Biochemist: The target is a bacterial dinitrogenase iron-molybdenum cofactor biosynthesis domain-containing protein, with this sequence: MKIAVPVKEKSLTSEVDDRFARAAFIAIYDIENETVEFLENEAIQAHGAGPKMVEALSKKGTNILIAKSVGQNAFTAINQTGIKVYLAKDGTAEENIKSVIEGTATELKEPRPSSH

The starting minibinder is: MSEIERRLRRLIRLIKRKIRTAKNESQYKFFRDLLFDASFALARVKQGEGVSEEEVRRLYAEFEQQ

Predicted complex (target, then binder):
Amino acid sequence: MKIAVPVKEKSLTSEVDDRFARAAFIAIYDIENETVEFLENEAIQAHGAGPKMVEALSKKGTNILIAKSVGQNAFTAINQTGIKVYLAKDGTAEENIKSVIEGTATELKEPRPSSH
Amino acid sequence: MSEIERRLRRLIRLIKRKIRTAKNESQYKFFRDLLFDASFALARVKQGEGVSEEEVRRLYAEFEQQ
């Protein structure tokens, strides 16, 4: 089971980044192996960053994404890959991973709309 | 393998045994929470982050409280 979390720094103790597709790093925690891998987002300025990031997570074997927001295009891509999305809370990647594993996090079943 | 990593791996094995033999919900939840902390610490050490001897000692002390 691999859980992905957008983070501000390359650490499991980092705060969750507010943005999924434009986060500088995404932590991928492997529960069974007690390992973490970090994806560096080299395409921060690219259009369509959300679906491209979902593809990258899928290729890494990611099962769960924890995010504060997910745009329509990214969410469509998520549905096509079978990755489940849980709503991130303020706090660390570790705190959010724990909440998802314990079943106390809320699953995101539709895109989180942008604010105007 | 560092000594800190070796101690964390041993602690995780001990915690998992306690979870399998837990007699009530309170004991189960206590060791499950401790398993998260130890597993995250192990992942951080394996990634090359610093985990102090004090953090390891604290985790062992919490394990022994039950």

Structural biologist: None of these binders has been made or assayed, so every structure and binding effect is a prediction.

Biochemist: Lys46, in the binder's second helix, hydrogen-bonds to the target backbone at Asn33 and Glu34. Would you rate K46R as positive, negative or null for affinity?

Structural biologist: Null, by the prediction. Arginine makes the same backbone hydrogen bonds, so one long, positive donor seems to stand in for the other. The starting design remains the current lead.

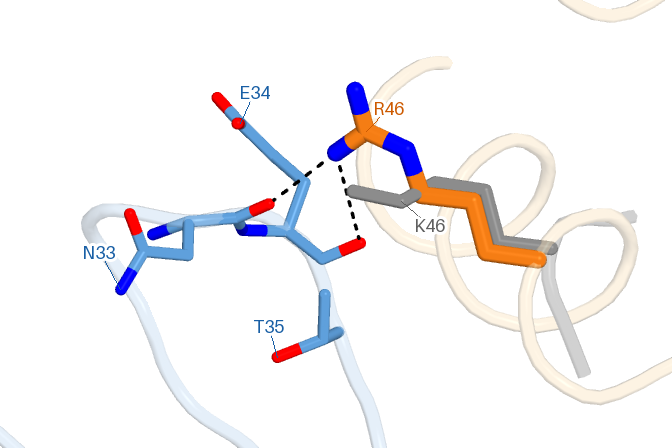
K46R beside target Asn33, Glu34 and Thr35, with the old side chain gray, the new one orange and target residues blue. Throughout, dashed lines are the polar contacts of just the one model drawn; the discussion ignores those that don't recur across predictions.

Biochemist: Next is I12T+F36Y+F40H+Q47L. Ile12, in the first helix, grazes target Glu34. In the second, Phe36 rests on the target's Lys98, Ile101 and Glu102, Phe40 on its Tyr29, Glu94 and Ile97, and Gln47 on its Val36 and Phe38. Is binding impaired?

Structural biologist: Yes, severely in the prediction, with no reliable placement on the target. A polar histidine may suit Phe40's largely hydrophobic site poorly, but the swaps can't be judged separately.

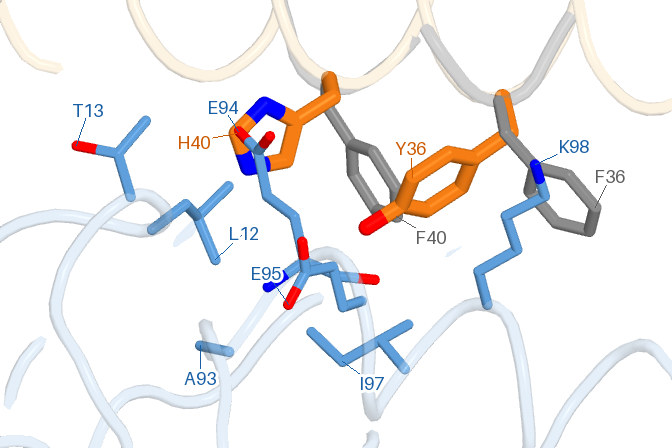
F40H and F36Y overlaid on the earlier pose, near target Leu12, Glu94, Ile97 and Lys98.

Biochemist: Binder Asp33 pairs with target Lys98, close to the like-charged Glu102. Ile12 and Ser39 only brush the target, and loop residue Glu49 hydrogen-bonds to its Ser11. Would an I12R+D33E+S39H+E49N mutant lose grip?

Structural biologist: Yes, its predicted grip loosens drastically, and it finds no convincing pose. Three side chains grow, so crowding is plausible, though the cause is unresolved.

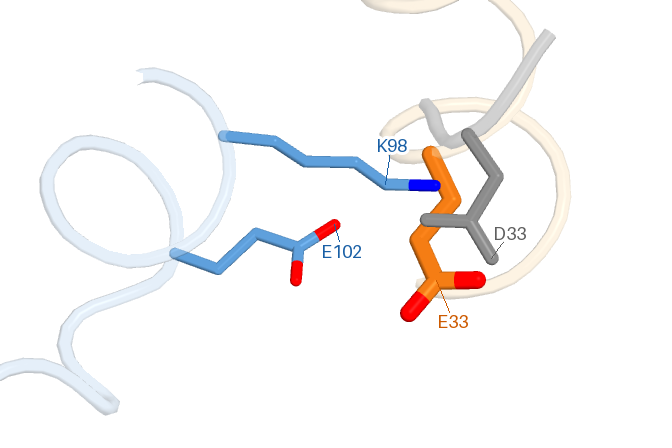
D33E with target Lys98 and Glu102.

Biochemist: Is D33W worth pursuing for binding? It replaces the aspartate that pairs with target Lys98.

Structural biologist: No, it's predicted to bind far worse, without a dependable pose. Tryptophan can't form that salt bridge, and its large ring probably fits badly between charged neighbors.

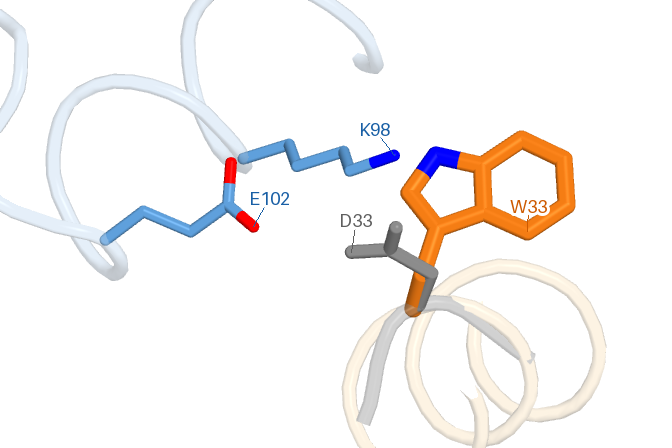
D33W overlaid on the earlier pose, beside target Lys98 and Glu102.

Biochemist: With D33E alone, at that same salt bridge, is binding tightened or loosened?

Structural biologist: Greatly loosened, by the look of the model, which again can't place the binder. Negative charge alone isn't enough. The extra methylene may misalign the carboxylate with target Lys98 or push it toward Glu102. This swap could by itself explain the earlier combination containing it.

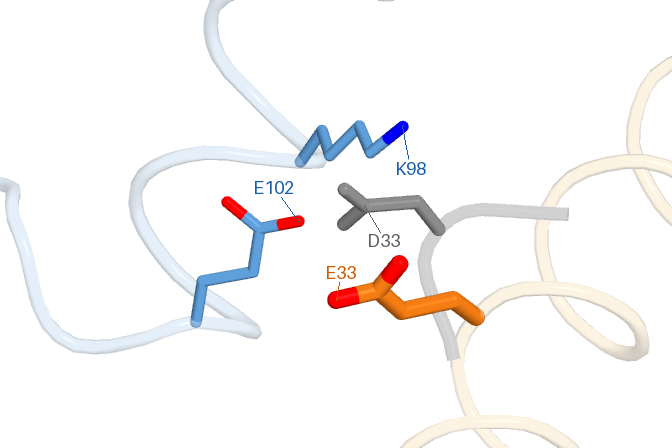
D33E next to the target's Lys98 and Glu102.

Biochemist: How would you rate R32M+F36Q+F40Y+A43E? Binder Arg32 pairs with target Glu102, both phenylalanines lie against the target's helix, and Ala43 sits on its strand residues Tyr29 and Thr35.

Structural biologist: Strongly negative, most likely; no trustworthy complex emerges. Forcing a charged glutamate into alanine's small space is one suspect, but a salt bridge goes and both aromatic contacts change too.

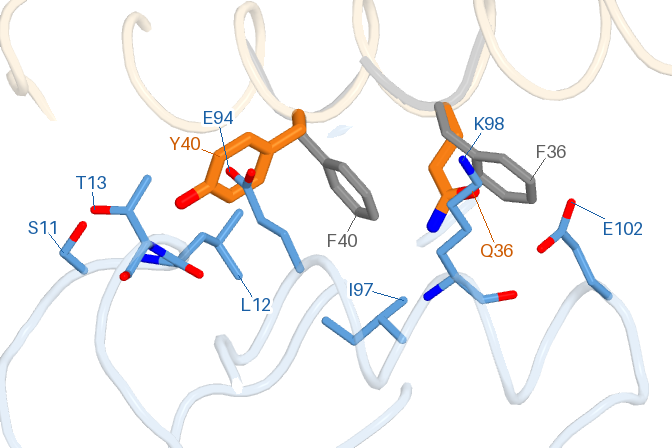
F40Y and F36Q overlaid on the earlier pose, near target Leu12, Glu94, Ile97, Lys98 and Glu102.

Biochemist: Binder Lys16 forms a salt bridge with target Glu34, Leu42 leans on that glutamate, Lys46 binds the backbone there, and Gln47 covers target Val36 and Phe38. Does K16T+L42Q+K46G+Q47H impair binding?

Structural biologist: Yes, heavily, as modelled, and the pose becomes uncertain. Several holds around Glu34 are altered at once, and glycine may also weaken the binder's helix. Their separate costs are unknown.

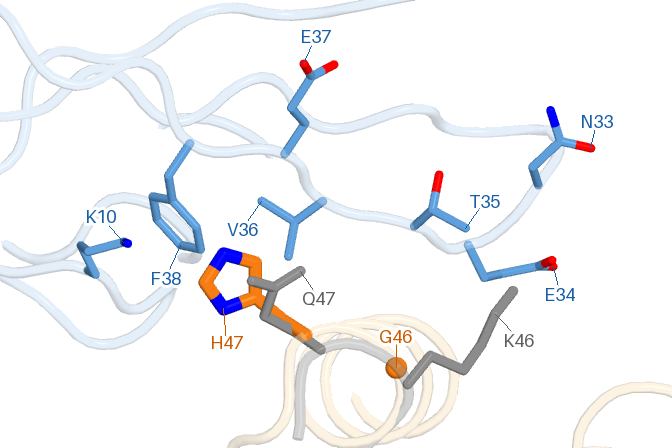
Q47H and K46G overlaid on the earlier pose, along target Asn33 to Phe38.

Biochemist: If F40V were made, replacing the ring that lies on target Tyr29, Glu94 and Ile97, would the binder lose grip?

Structural biologist: Yes, the computed grip loosens sharply, with no settled pose. Valine is hydrophobic but probably too short to span the target's strand and helix, and its branching is less comfortable in a helix.

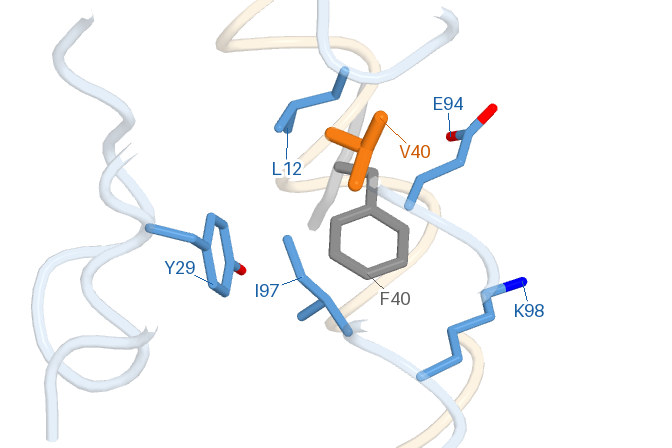
F40V among target Leu12, Tyr29, Glu94, Ile97 and Lys98.

Biochemist: Binder Arg44 lies along the target loop at Leu12 and Thr13 and pairs with Glu94. Is R44E worth pursuing?

Structural biologist: No, binding is expected to be much worse, and the docking is unreliable. Reversing the charge presumably turns attraction to Glu94 into repulsion, while the shorter chain covers less of the loop.

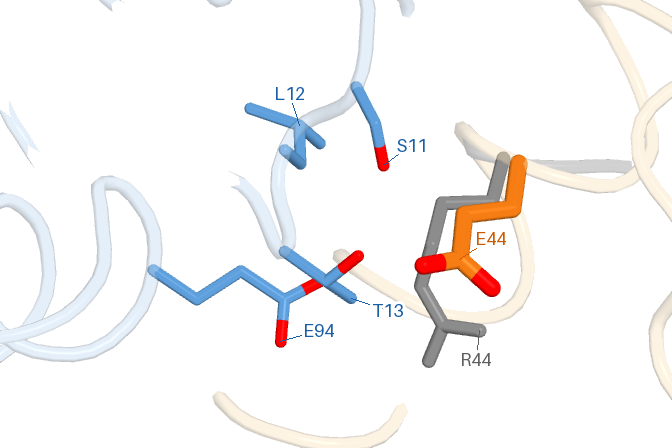
R44E overlaid on the earlier pose, near target Ser11, Leu12, Thr13 and Glu94.

Biochemist: Binder Phe36 contacts target Lys98, Ile101 and Glu102. With F36A, is binding tightened or loosened?

Structural biologist: Tightened, by the look of the prediction. Alanine touches only Lys98, and binder Arg32 loses its salt bridge to Glu102. But binder Asp37 now pairs with Lys98, while Asp33 and Phe40 both nestle against that lysine. The ring may have kept these neighbors from closing around it. This mutant becomes the current lead.

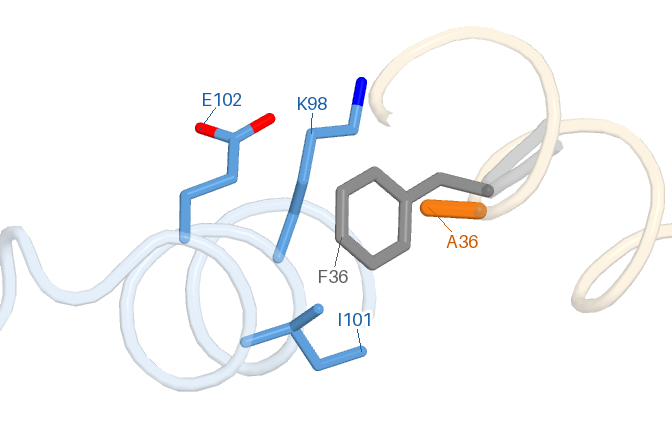
F36A facing target Lys98, Ile101 and Glu102.

Biochemist: Binder Arg32 now just grazes target Ile101. Is R32Q positive, negative or null?

Structural biologist: Null, most likely. Glutamine makes no lasting target contact, and with the salt bridge already gone there was probably little to lose. The current lead keeps arginine.

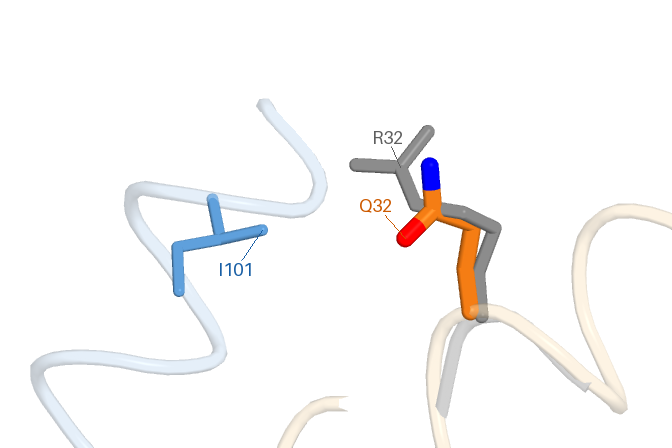
R32Q near target Ile101.

Biochemist: Is binding impaired by D33N+F40K+L42T+Q47K? Binder Asp33 and Phe40 both meet target Lys98, Leu42 meets Glu34, and Gln47 meets Val36 and Phe38.

Structural biologist: Yes, badly in the model, leaving no credible pose. Asparagine gives up the charge pairing, and lysine at 40 brings positive charge to a hydrophobic site beside target Lys98. Either could matter, as could the other swaps.

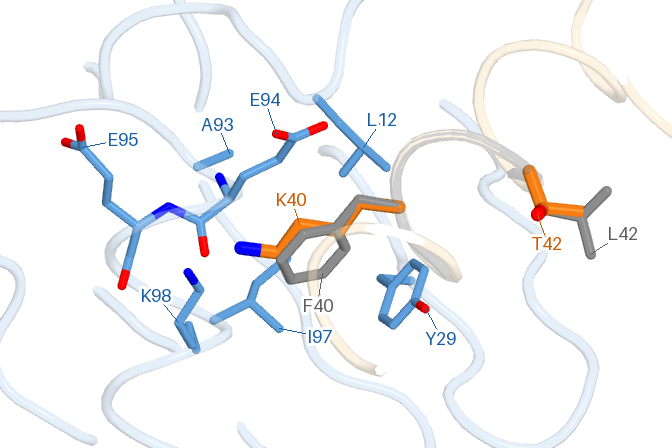
F40K and L42T overlaid on the earlier pose, near target Leu12, Tyr29, Glu94, Ile97 and Lys98.

Biochemist: Ser39, in the binder's second helix, lightly touches target Tyr29 and Glu34. Would S39T lose grip?

Structural biologist: Yes, its predicted grip is far looser. Yet threonine hydrogen-bonds to Tyr29 and presses on Glu34, so the contacts don't explain the loss. Perhaps its branched side chain strains the helix or a tight fit.

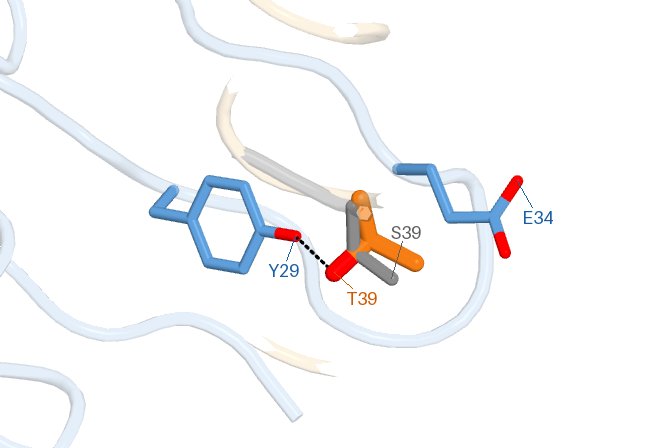
S39T with target Tyr29 and Glu34.

Biochemist: Is Q47M worth pursuing, where the binder's glutamine lies over the target strand at Val36 and Phe38?

Structural biologist: No, it's predicted to bind worse. Methionine touches the same residues, so the reason is unclear. Glutamine's polar tip may suit a partly exposed site better than an entirely nonpolar chain does.

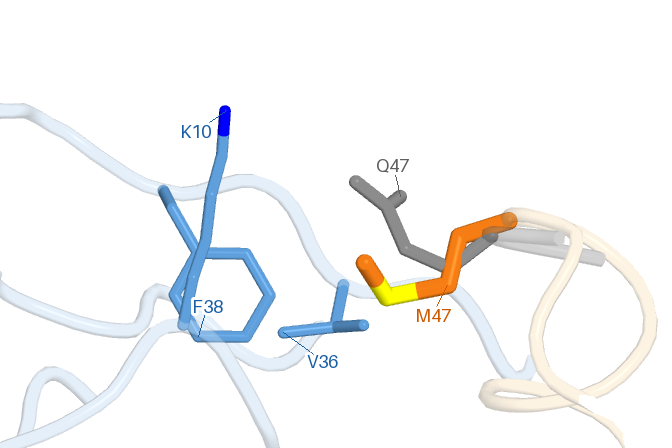
Q47M near target Lys10, Val36 and Phe38.

Biochemist: Binder Lys16, Asp33 and Arg44 pair with target Glu34, Lys98 and Glu94, respectively, and Ser39 skims target Tyr29. Does K16R+D33E+S39T+R44V tighten or loosen binding?

Structural biologist: It loosens it markedly in the prediction, with no clear pose. D33E and S39T were each damaging alone, and valine can't pair with Glu94. We learn nothing separate about K16R.

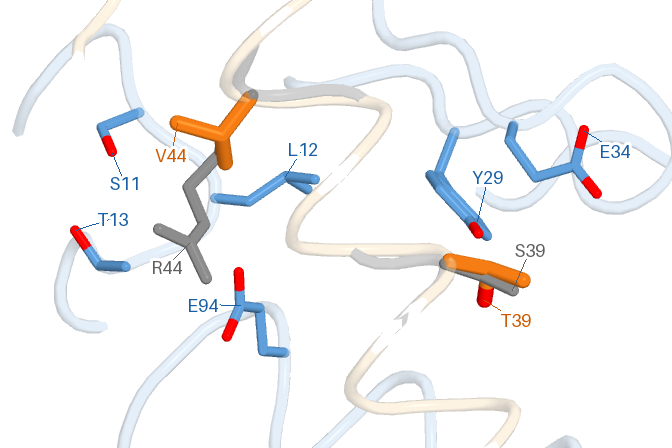
R44V and S39T overlaid on the earlier pose, near target Leu12, Thr13, Tyr29, Glu34 and Glu94.

Biochemist: How would you rate R32Q+V45H+K46R+G50H? In the current lead, Arg32 grazes target Ile101, Lys46 hydrogen-bonds only to the backbone of target Asn33, and neither Val45 nor loop residue Gly50 keeps a target contact.

Structural biologist: Positive, most likely, and this mutant becomes the current lead. Arg46 reaches the backbone of both Asn33 and Glu34 and forms a salt bridge with Glu34. Binder Ala43 gains target Val36, while Asp33 loses its packing on Lys98 but keeps the charge pairing. The glutamine and histidines make no persistent contact. Arginine's broad, positive head is a tempting explanation, but K46R alone was neutral in the starting design, so no single swap can take the credit.

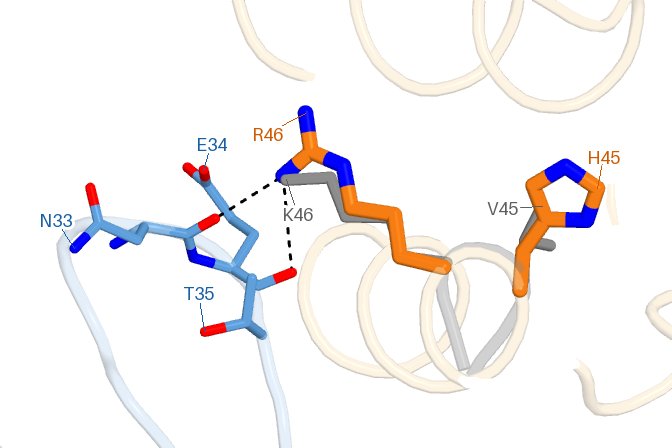
K46R and V45H near target Asn33, Glu34 and Thr35.

Biochemist: Does R46H impair binding, replacing the arginine that holds that backbone and target Glu34?

Structural biologist: Yes, predicted binding is weaker. Histidine only brushes Glu34 and Thr35, without the hydrogen bonds or salt bridge. It is shorter and mostly uncharged, so it probably can't do what lysine and arginine do here.

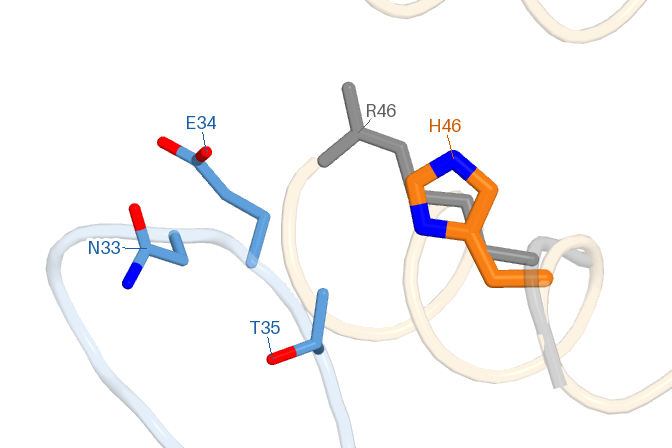
R46H beside target Asn33, Glu34 and Thr35.

Biochemist: Which design comes out best overall?

Structural biologist: The one carrying R32Q+F36A+V45H+K46R+G50H, which is predicted to bind far better than the start and has a confidently modelled interface. Its sequence is: MSEIERRLRRLIRLIKRKIRTAKNESQYKFFQDLLADASFALARHRQGEHVSEEEVRRLYAEFEQQ

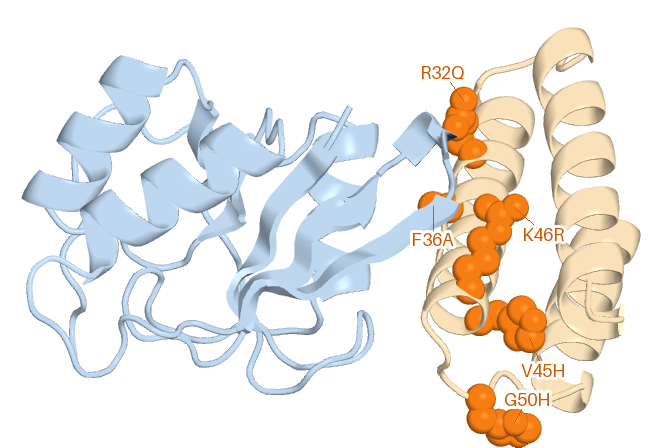
The final complex, with the target pale blue, the binder pale orange and side chains that differ from the start as orange spheres.

Biochemist: So what does this target want from a binder?

Structural biologist: The predictions favor a helix with a large hydrophobic ring, Phe40, set among target Leu12, Tyr29, Glu94, Ile97 and Lys98. Around Lys98 they favor a small residue at binder position 36, flanked by Asp33 and Asp37. The target's acidic residues suit long, positive partners: Arg44 for Glu94, and Lys16 and Arg46 for Glu34, with position 46 also reaching the backbone. Along the target's strands, the favored design keeps Ser39 and Ala43 small and retains Leu42 and Gln47, while its Glu49 hydrogen-bonds to the target loop at Ser11. The case for keeping 16, 42, 43 and 49 rests only on contacts and combined swaps.

The predictions argue against lengthening Asp33, shrinking Phe40 to valine, reversing the charge at 44, or using threonine at 39, histidine at 46 or methionine at 47. Fit seems to matter more than added contact, since removing the ring at 36 helps predicted binding while the threonine that adds a hydrogen bond at 39 hurts it.